# How a minibinder fits an ASCH domain

The starting design is a 66-residue minibinder that rests its fourth helix, and the loop leading into it, against a bacterial ASCH domain-containing protein.

Target sequence: MIILPIKRKWYEMILTGEKKEEYREIKPYYKSRFKKVFYMYPHSFIPYGWDVHEVVFRNGYSKESPSFRALCSLDIKTGREEWGAEPGVEYYVLTIKEIIEGTQEGESNGAGQKAKV

Starting binder: GNPAALKIPFGRALERAKAEARRRGESVSKAVLKFLQENMGENAPETEKDALFVVEDFYDWAEDLQ

Here is the predicted structure of the unmutated complex.
């Protein structure tokens, strides 16, 4: 399971639907995490919409931190400055396809935005 | 230590682990890796280099809270 710490501003913007992508630097730490879940081969034949997986976004580093689950696809591309990307810089780009409701927090890795424990 | 990190329980525990390694004359980066492996579950880094990257990312997050 992928749990990504995220700053409050981006956390809230994803939950409101304003921000559709989340960005991570292309670093070995992220590569090793993402390749255990996503298909990261450069196959132009694989539709990106089929490789969709659950990611937990958490505003914090404790089990009690606010969190939510989302279904994401993964690409390597430039992002949008309004959503925190530096212009012209490539990232691991997580495209948010759906926010999963019904699991807010309390018993495992965190809390949803609206309910925390 | 990082002042913003010290306002956070995870950050206080991290700084205690670093201070203990220094007191014992042990590698701080190895102590950080061990701390993260004990506290981040399956999302923990696997190398000292990745552990230092994760700590810098945590400090950046903590500073944003200020």
């Amino acid at each position: 399971m992928i749990i990504l710490p995220i700053k409050r501003k981006w956390y809230e913007m994803i939950l409101t639907g304003e921000k559709k992508e989340e960005y991570r630097e292309i670093k070995p730490y992220y590569k090793s995490r993402f390749k255990k879940v996503f298909y990261m081969y450069p196959h132009s034949f694989i539709p990106y919409g089929w490789d969709v997986h659950e990611v937990v976004f958490r505003n914090g580093y404790s089990k009690e931190s606010p969190s939510f689950r989302a279904l994401c696809s993964l690409d390597i591309k430039t992002g949008r400055e309004e959503w925190g990307a530096e212009p012209g810089v490539e990232y691991y780009v997580l495209t948010i396809k759906e926010i999963i409701e019904g699991t807010q927090e309390g018993e495992s890795n965190g809390a949803g935005q609206k309910a925390k424990v | 230590g990082n002042p913003a990190a010290l306002k956070i329980p995870f950050g206080r525990a991290l700084e205690r682990a670093k201070a203990e390694a220094r007191r014992r004359g042990e590698s701080v980066s190895k102590a950080v890796l061990k701390f993260l492996q004990e506290n981040m579950g399956e999302n923990a880094p696997e190398t000292e280099k990745d552990a230092l990257f994760v700590v810098e990312d945590f400090y950046d997050w903590a500073e944003d809270l200020q």

In the binder's loop, E42 and N43 hydrogen-bond to the target's backbone, while E46 forms salt bridges with target R33 and K36. Along the helix, D50, F53 and V54 gather around target Y29, and W61 settles against the target's K7 and N59–Y61 loop.

Every structure here is model-generated, and every binding outcome is predicted from those structures rather than measured. Each mutant is built on the best design so far, the incumbent. Residues are the binder's unless marked as the target's.

## The helix face and the loop beside it

I'd call E46D/F53Y/D60S neutral for predicted binding, so the starting design remains the incumbent. The new hydroxyl of Y53 hydrogen-bonds to target E25 and Y30. Meanwhile, the shorter D46 keeps target R33 but loses K36, and S60 trades a salt bridge with target K7 for a hydrogen bond. Gains and losses may cancel.

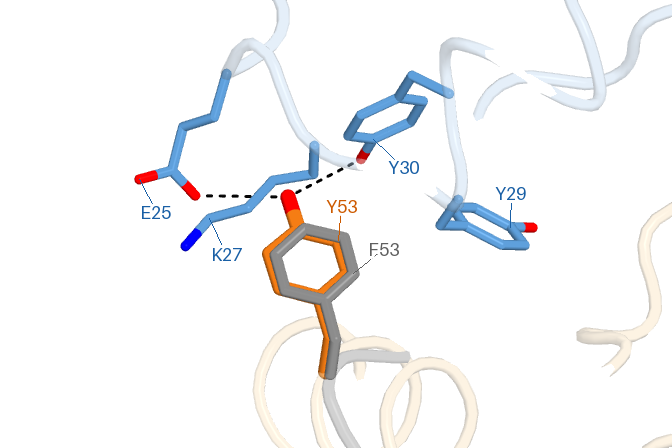
F53Y, with the old side chain in gray, the new one in orange, and target E25, K27, Y29 and Y30 in blue. Only one of the repeated predictions is pictured each time, with dashes for its possible hydrogen bonds; only those that persist from model to model count as bonds in the text.

Next to the incumbent, F10V/D50F/D57I is predicted to bind far worse. Valine shrinks a side chain that leans on target Y61, phenylalanine adds bulk against target P28 and Y29, and isoleucine replaces an acid grazing target Y30 and Y61. No reliable complex emerges to show which matters.

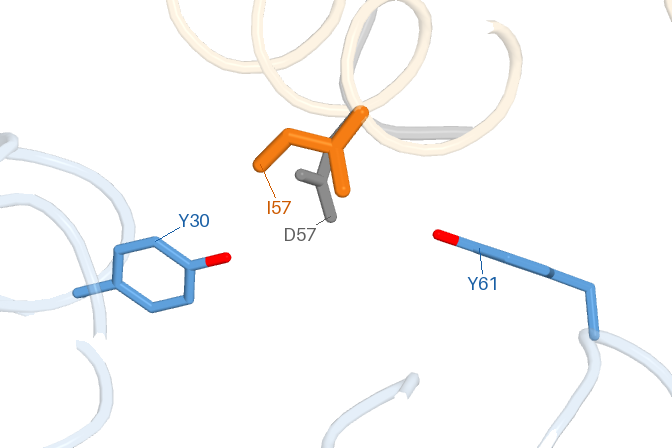
D57I overlaid on the incumbent's pose, near target Y30 and Y61.

The modeled binding of I8E/N43P/Y59F falls far short of the incumbent's. Proline can neither donate a hydrogen bond nor mimic asparagine's amide, and the bonds from position 43 to target I3 and Y29 disappear. The binder shifts, P43 meets target P5 and R24, and neighboring E42 and A44 lose their hydrogen bonds. Positions 8 and 59 make no lasting contact before or after, so proline is the likeliest cause.

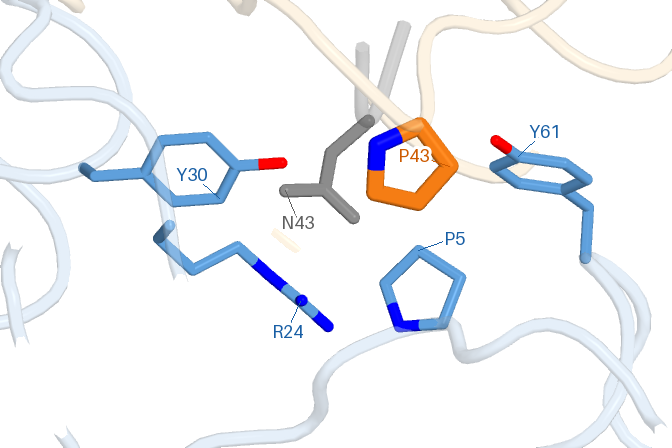
N43P near target P5, R24, Y30 and Y61, with the old binder overlaid on the new pose.

Modeled next is E46L/F53Y, which appears to impair binding severely. Leucine gives up the salt bridges to target R33 and K36. The binder shifts, and although Y53 hydrogen-bonds to target Y30, the loop loses contacts with target M1 and Y29. Since F53Y is tolerated alongside D46 and S60, the missing charge is the stronger suspect.

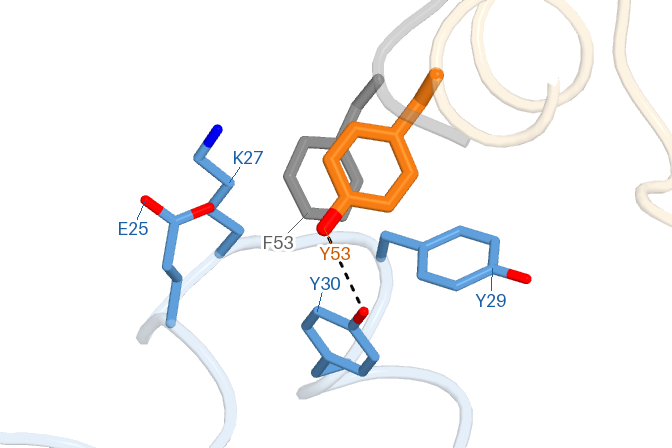
F53Y beside target E25, K27, Y29 and Y30.

Compared with the incumbent, the binder carrying E42D/N43P shows a loss of predicted affinity. It docks differently, with D42 reaching target K7 and E25, and P43 lying against target P5 and K7. These contacts apparently do not replace the original hold on the backbone of target M1 and I3.

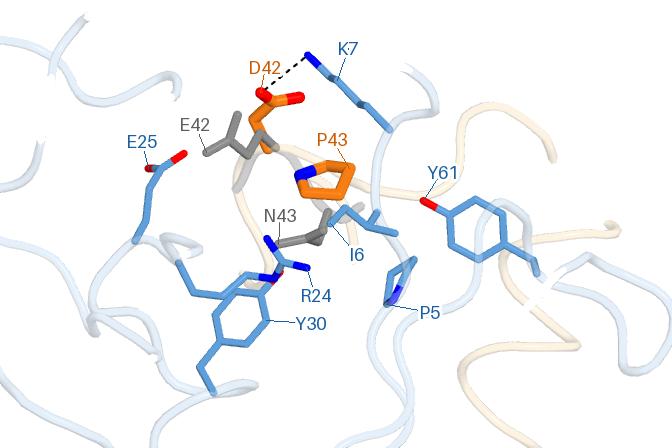
E42D/N43P near target P5, K7 and E25, with the old binder overlaid on the new pose.

## Charges and rings along the interface

I'd call E46K/F53H/F58M a heavy loser for predicted binding. Lysine puts a positive charge where glutamate pairs with target R33 and K36, while the other substitutions replace phenyl rings lying against target Y29, Y30 and Y61. Repulsion is plausible, but the binder's placement is too uncertain to confirm it.

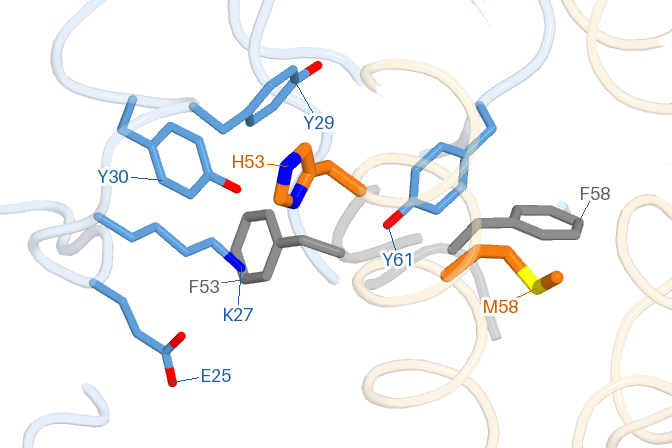
F53H and F58M with target E25, K27, Y29, Y30 and Y61.

Against the incumbent, A44L/E46K/F58M is expected to bind far worse. It repeats the charge reversal and the loss of a ring beside target Y61, and enlarges A44, whose backbone hydrogen-bonds to target R33. Again there is no dependable pose, and the effects of E46K and F58M remain entangled.

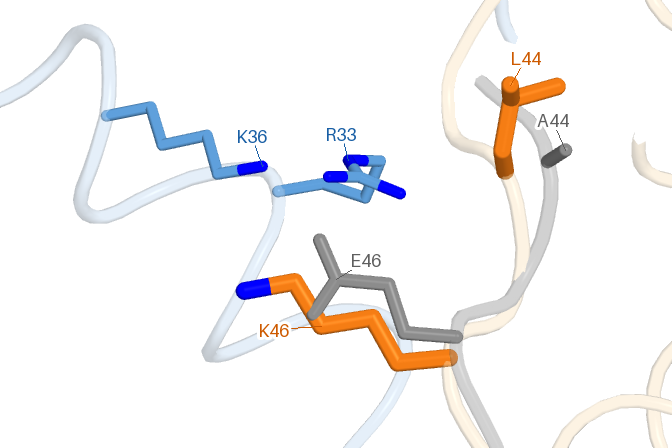
A44L and E46K overlaid on the incumbent's pose, near target R33 and K36.

In computed binding, D50V/W61T greatly underperforms the incumbent. W61 lies against target K7, N59, G60 and Y61, and hydrogen-bonds to target N59 and the I6 backbone. Threonine is probably too small to cover that surface. However, D50V also alters the contact with target P28 and Y29, and the complex is unresolved.

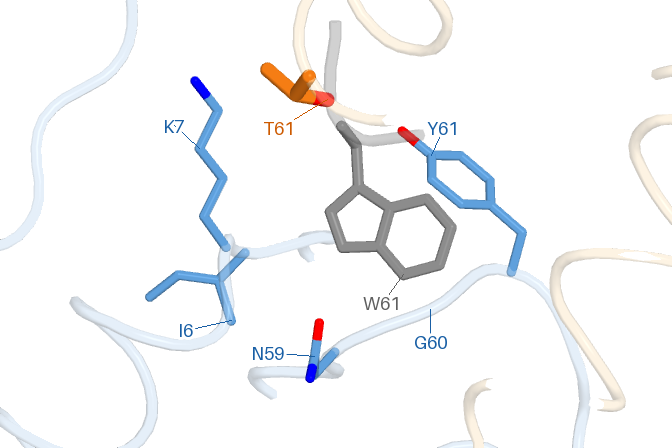
W61T overlaid on the incumbent's pose, among target I6, K7, N59, G60 and Y61.

When modeled, P45S/V54F/D64G appears to weaken binding sharply, leaving no convincing pose. P45 and V54 both touch target Y29, so serine may loosen the loop there while phenylalanine crowds the ring. Glycine removes a side chain that meets target K7 and could fray the helix end.

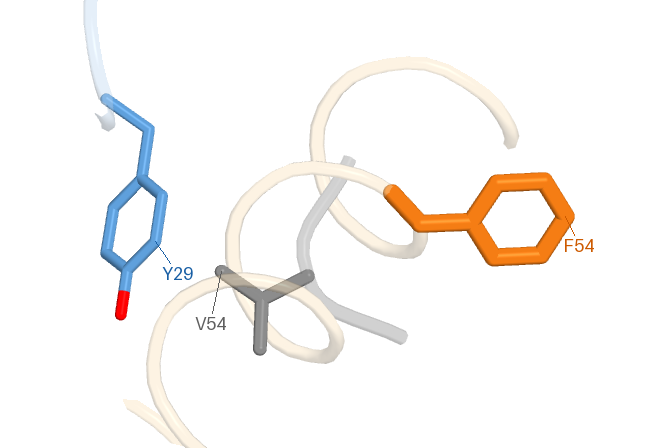
V54F overlaid on the incumbent's pose, beside target Y29.

## Around the target's I3, Y29 and R33

Relative to the incumbent, E42D/N43D shows a gain in predicted affinity. D43 keeps asparagine's hydrogen bonds to target I3 and Y29 and adds a salt bridge with target R33. That seems to outweigh D42 letting go of target M1, and A44 losing its bond to target R33. This mutant differs from E42D/N43P only at position 43, so aspartate is favored over proline there. Both substitutions carry forward in the new incumbent.

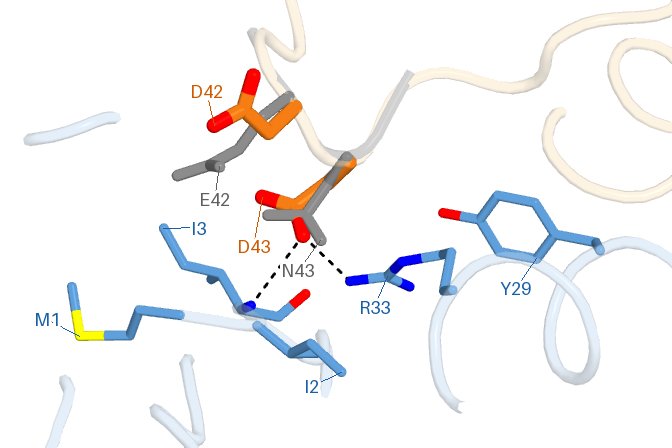
E42D/N43D with target M1, I2, I3, Y29 and R33.

I'd call M40T/F53L a loser for predicted binding, by a wide margin. The binder adopts another pose, with L53 against target Y61, away from the target K27, Y29 and Y30 patch that F53 covers. T40 sits against target Y29 and Y30, whereas methionine only brushes Y29. The new arrangement seems a poor substitute.

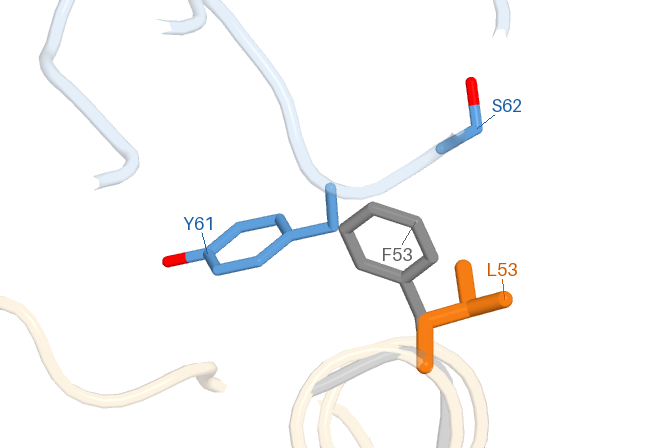
F53L near target Y61 and S62, with the old binder overlaid on the new pose.

The predicted binding of D43I/F58Y underperforms the incumbent's. I43 nestles against target I3, P5, R33 and Y61, but forfeits the salt bridge and the hydrogen bond to target I3. Y58 still meets target Y61, while F10 loses it, and D57 comes close to the like-charged target E25. Any of these changes could contribute.

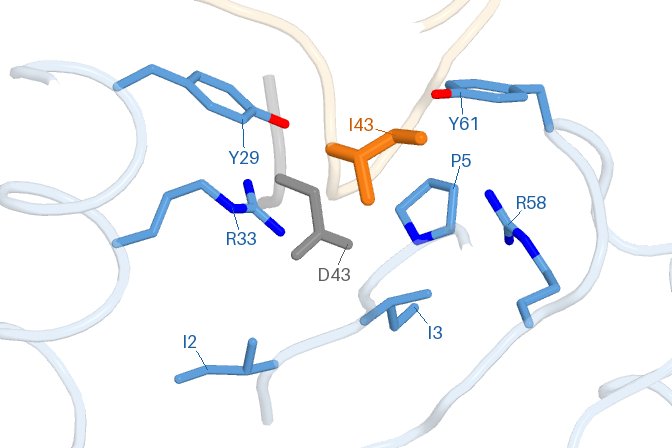
D43I among target I3, P5, Y29, R33 and Y61.

## The length of the fourth helix

The mutant modeled here is D64Y/Q66D, and it appears to impair binding greatly. D64 rests against target K7, whereas Y64 merely grazes target M1 in a different pose. Position 66 has no steady partner either way. Losing an acid beside a lysine may matter, though the contacts hardly explain so large a change.

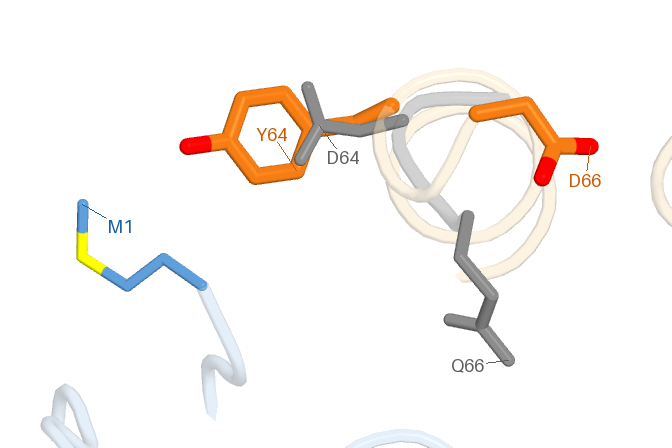
D64Y/Q66D and target M1, with the old binder overlaid on the new pose.

Compared with the incumbent, D50V/F53R/W61Y shows a large loss of computed affinity, with no trustworthy pose. Valine removes an acid beside target Y29, arginine brings positive charge toward target K27, and tyrosine offers a smaller ring than tryptophan to the target's N59–Y61 loop. Each is a plausible liability.

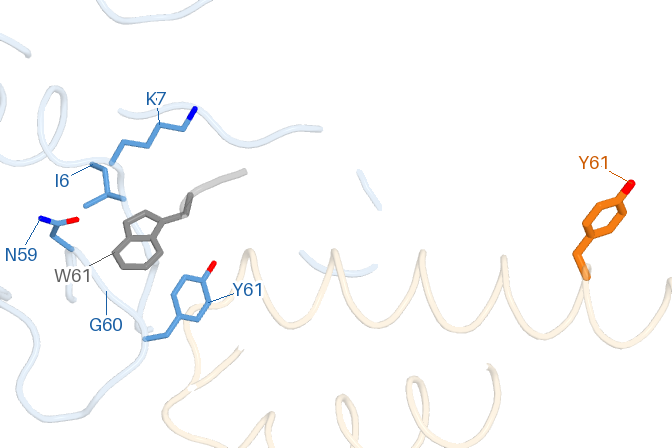
Binder W61Y overlaid on the incumbent's pose, among target I6, K7, N59, G60 and Y61.

I'd call P45S/F53Y a major loser for predicted binding. Both original residues touch target Y29, and the mutant cannot be placed reliably. F53Y is tolerated in the first mutant, so I suspect the loss of proline's stiffening of the loop, although the background has since changed.

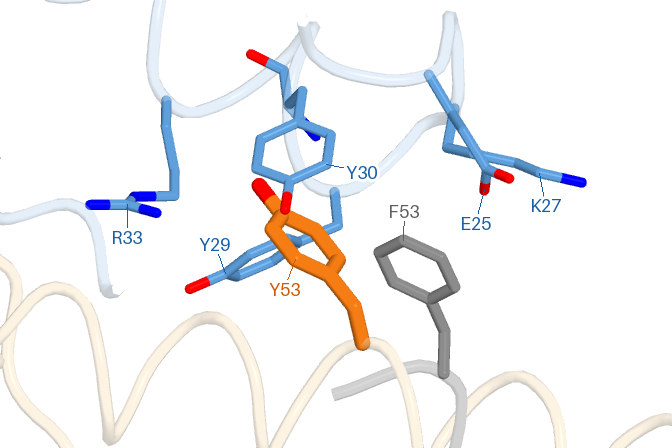
F53Y overlaid on the incumbent's pose, near target E25, K27, Y29, Y30 and R33.

## Where loop and helix meet the target's tyrosines

Next to the incumbent, E38K/D43M/F53T is predicted to bind better. M43 gives up the salt bridge and the bond to target I3, but lies against target I3, P5 and R33 and keeps its backbone bond to target Y29. Flexible, unbranched methionine may fit here more easily than isoleucine.

The smaller T53 still touches target K27, Y29 and Y30. Around it, D50 gains a hydrogen bond to the target's Y29 backbone and E56 a salt bridge with target K27, while M40 reaches target Y61. Perhaps the helix seats more closely. K38 makes no lasting contact. No substitution can be credited alone, and all three pass into the new incumbent.

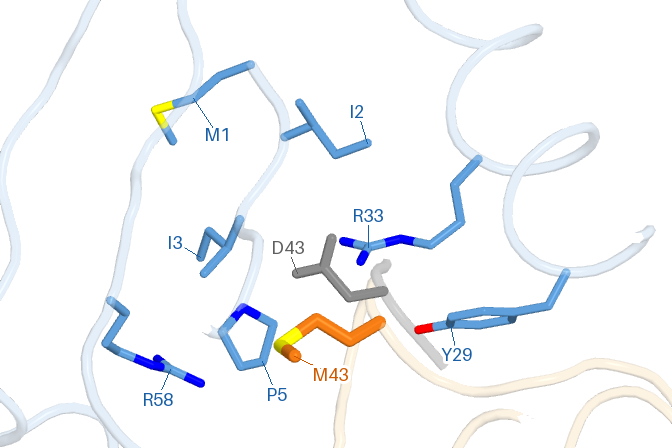
D43M among target I3, P5, Y29, R33 and R58.

The expected binding of V54K/F58Y lags far behind the incumbent's. Lysine puts a long, charged chain where compact valine meets target Y29, and tyrosine adds a hydroxyl beside target Y61. No clear pose results. Because the earlier F58Y mutant still docks, V54K seems the greater problem.

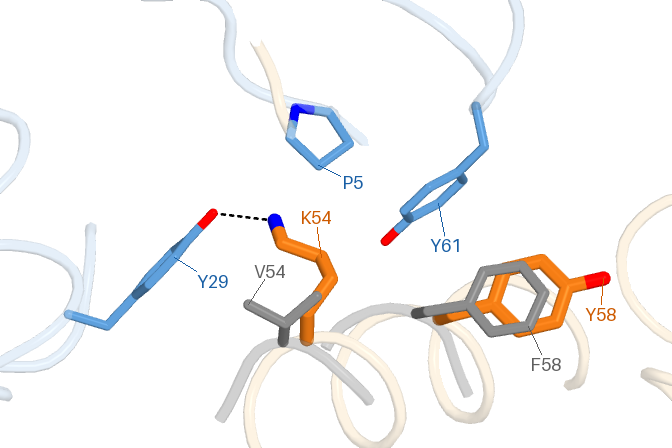
V54K/F58Y with target P5, Y29 and Y61.

As modeled, I8Q/P9L/P45G appears to impair binding severely. In the incumbent, I8 rests on target V117 and P9 brushes it, but neither replacement holds on. G45 scarcely reaches target Y29, M43 slips from target I3 and R33 toward Y61, and F10 loses target Y61. A floppier loop could explain part of this.

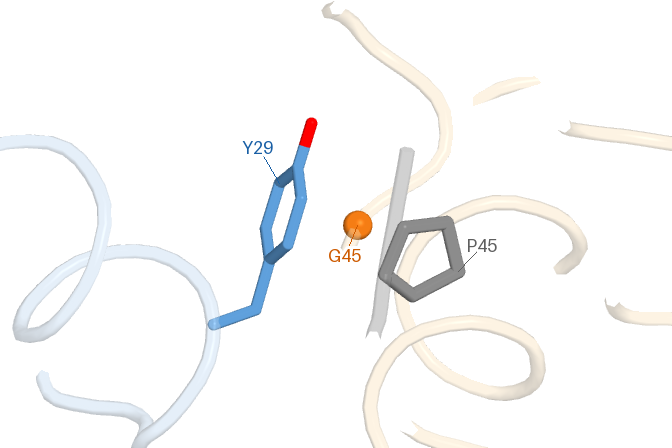
P45G beside target Y29.

## What this target wants from a binder

The best design overall carries E38K/E42D/N43M/F53T relative to the start. It is predicted to bind far better than the starting design, with a confidently modeled interface.

Final binder: GNPAALKIPFGRALERAKAEARRRGESVSKAVLKFLQKNMGDMAPETEKDALTVVEDFYDWAEDLQ

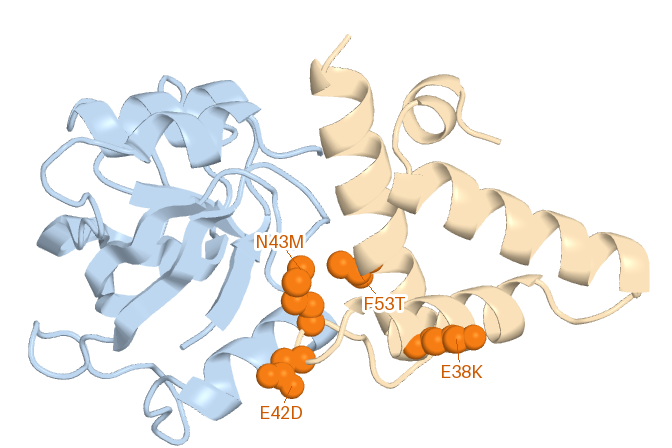
The whole final complex, with the target in pale blue, the binder in pale orange and side chains that differ from the start as orange spheres.

The predictions favor a binder that surrounds target Y29 with compact side chains: proline at 45, aspartate at 50, threonine at 53 and valine at 54. Position 53 need not be aromatic. At 43, they favor a residue that keeps the backbone bond to target Y29 while engaging target I3 and R33, through aspartate's charge or, in the best design, methionine's flexible packing.

They also favor acids facing the target's lysines, with E46 at target K36, E56 at target K27, and D60 and D64 at target K7. Large, hydrogen-bonding W61 covers the target's N59–Y61 loop, while hydrophobic F10, M40 and F58 flank target Y61, and I8 and L65 meet target V117.

Every mutant combines substitutions, so the warnings are inferences. The predictions argue against proline or isoleucine at 43, serine or glycine at 45, a hydrophobic or positive residue at 46, a hydrophobic one at 50, bulk or charge at 54, and a smaller side chain in place of W61.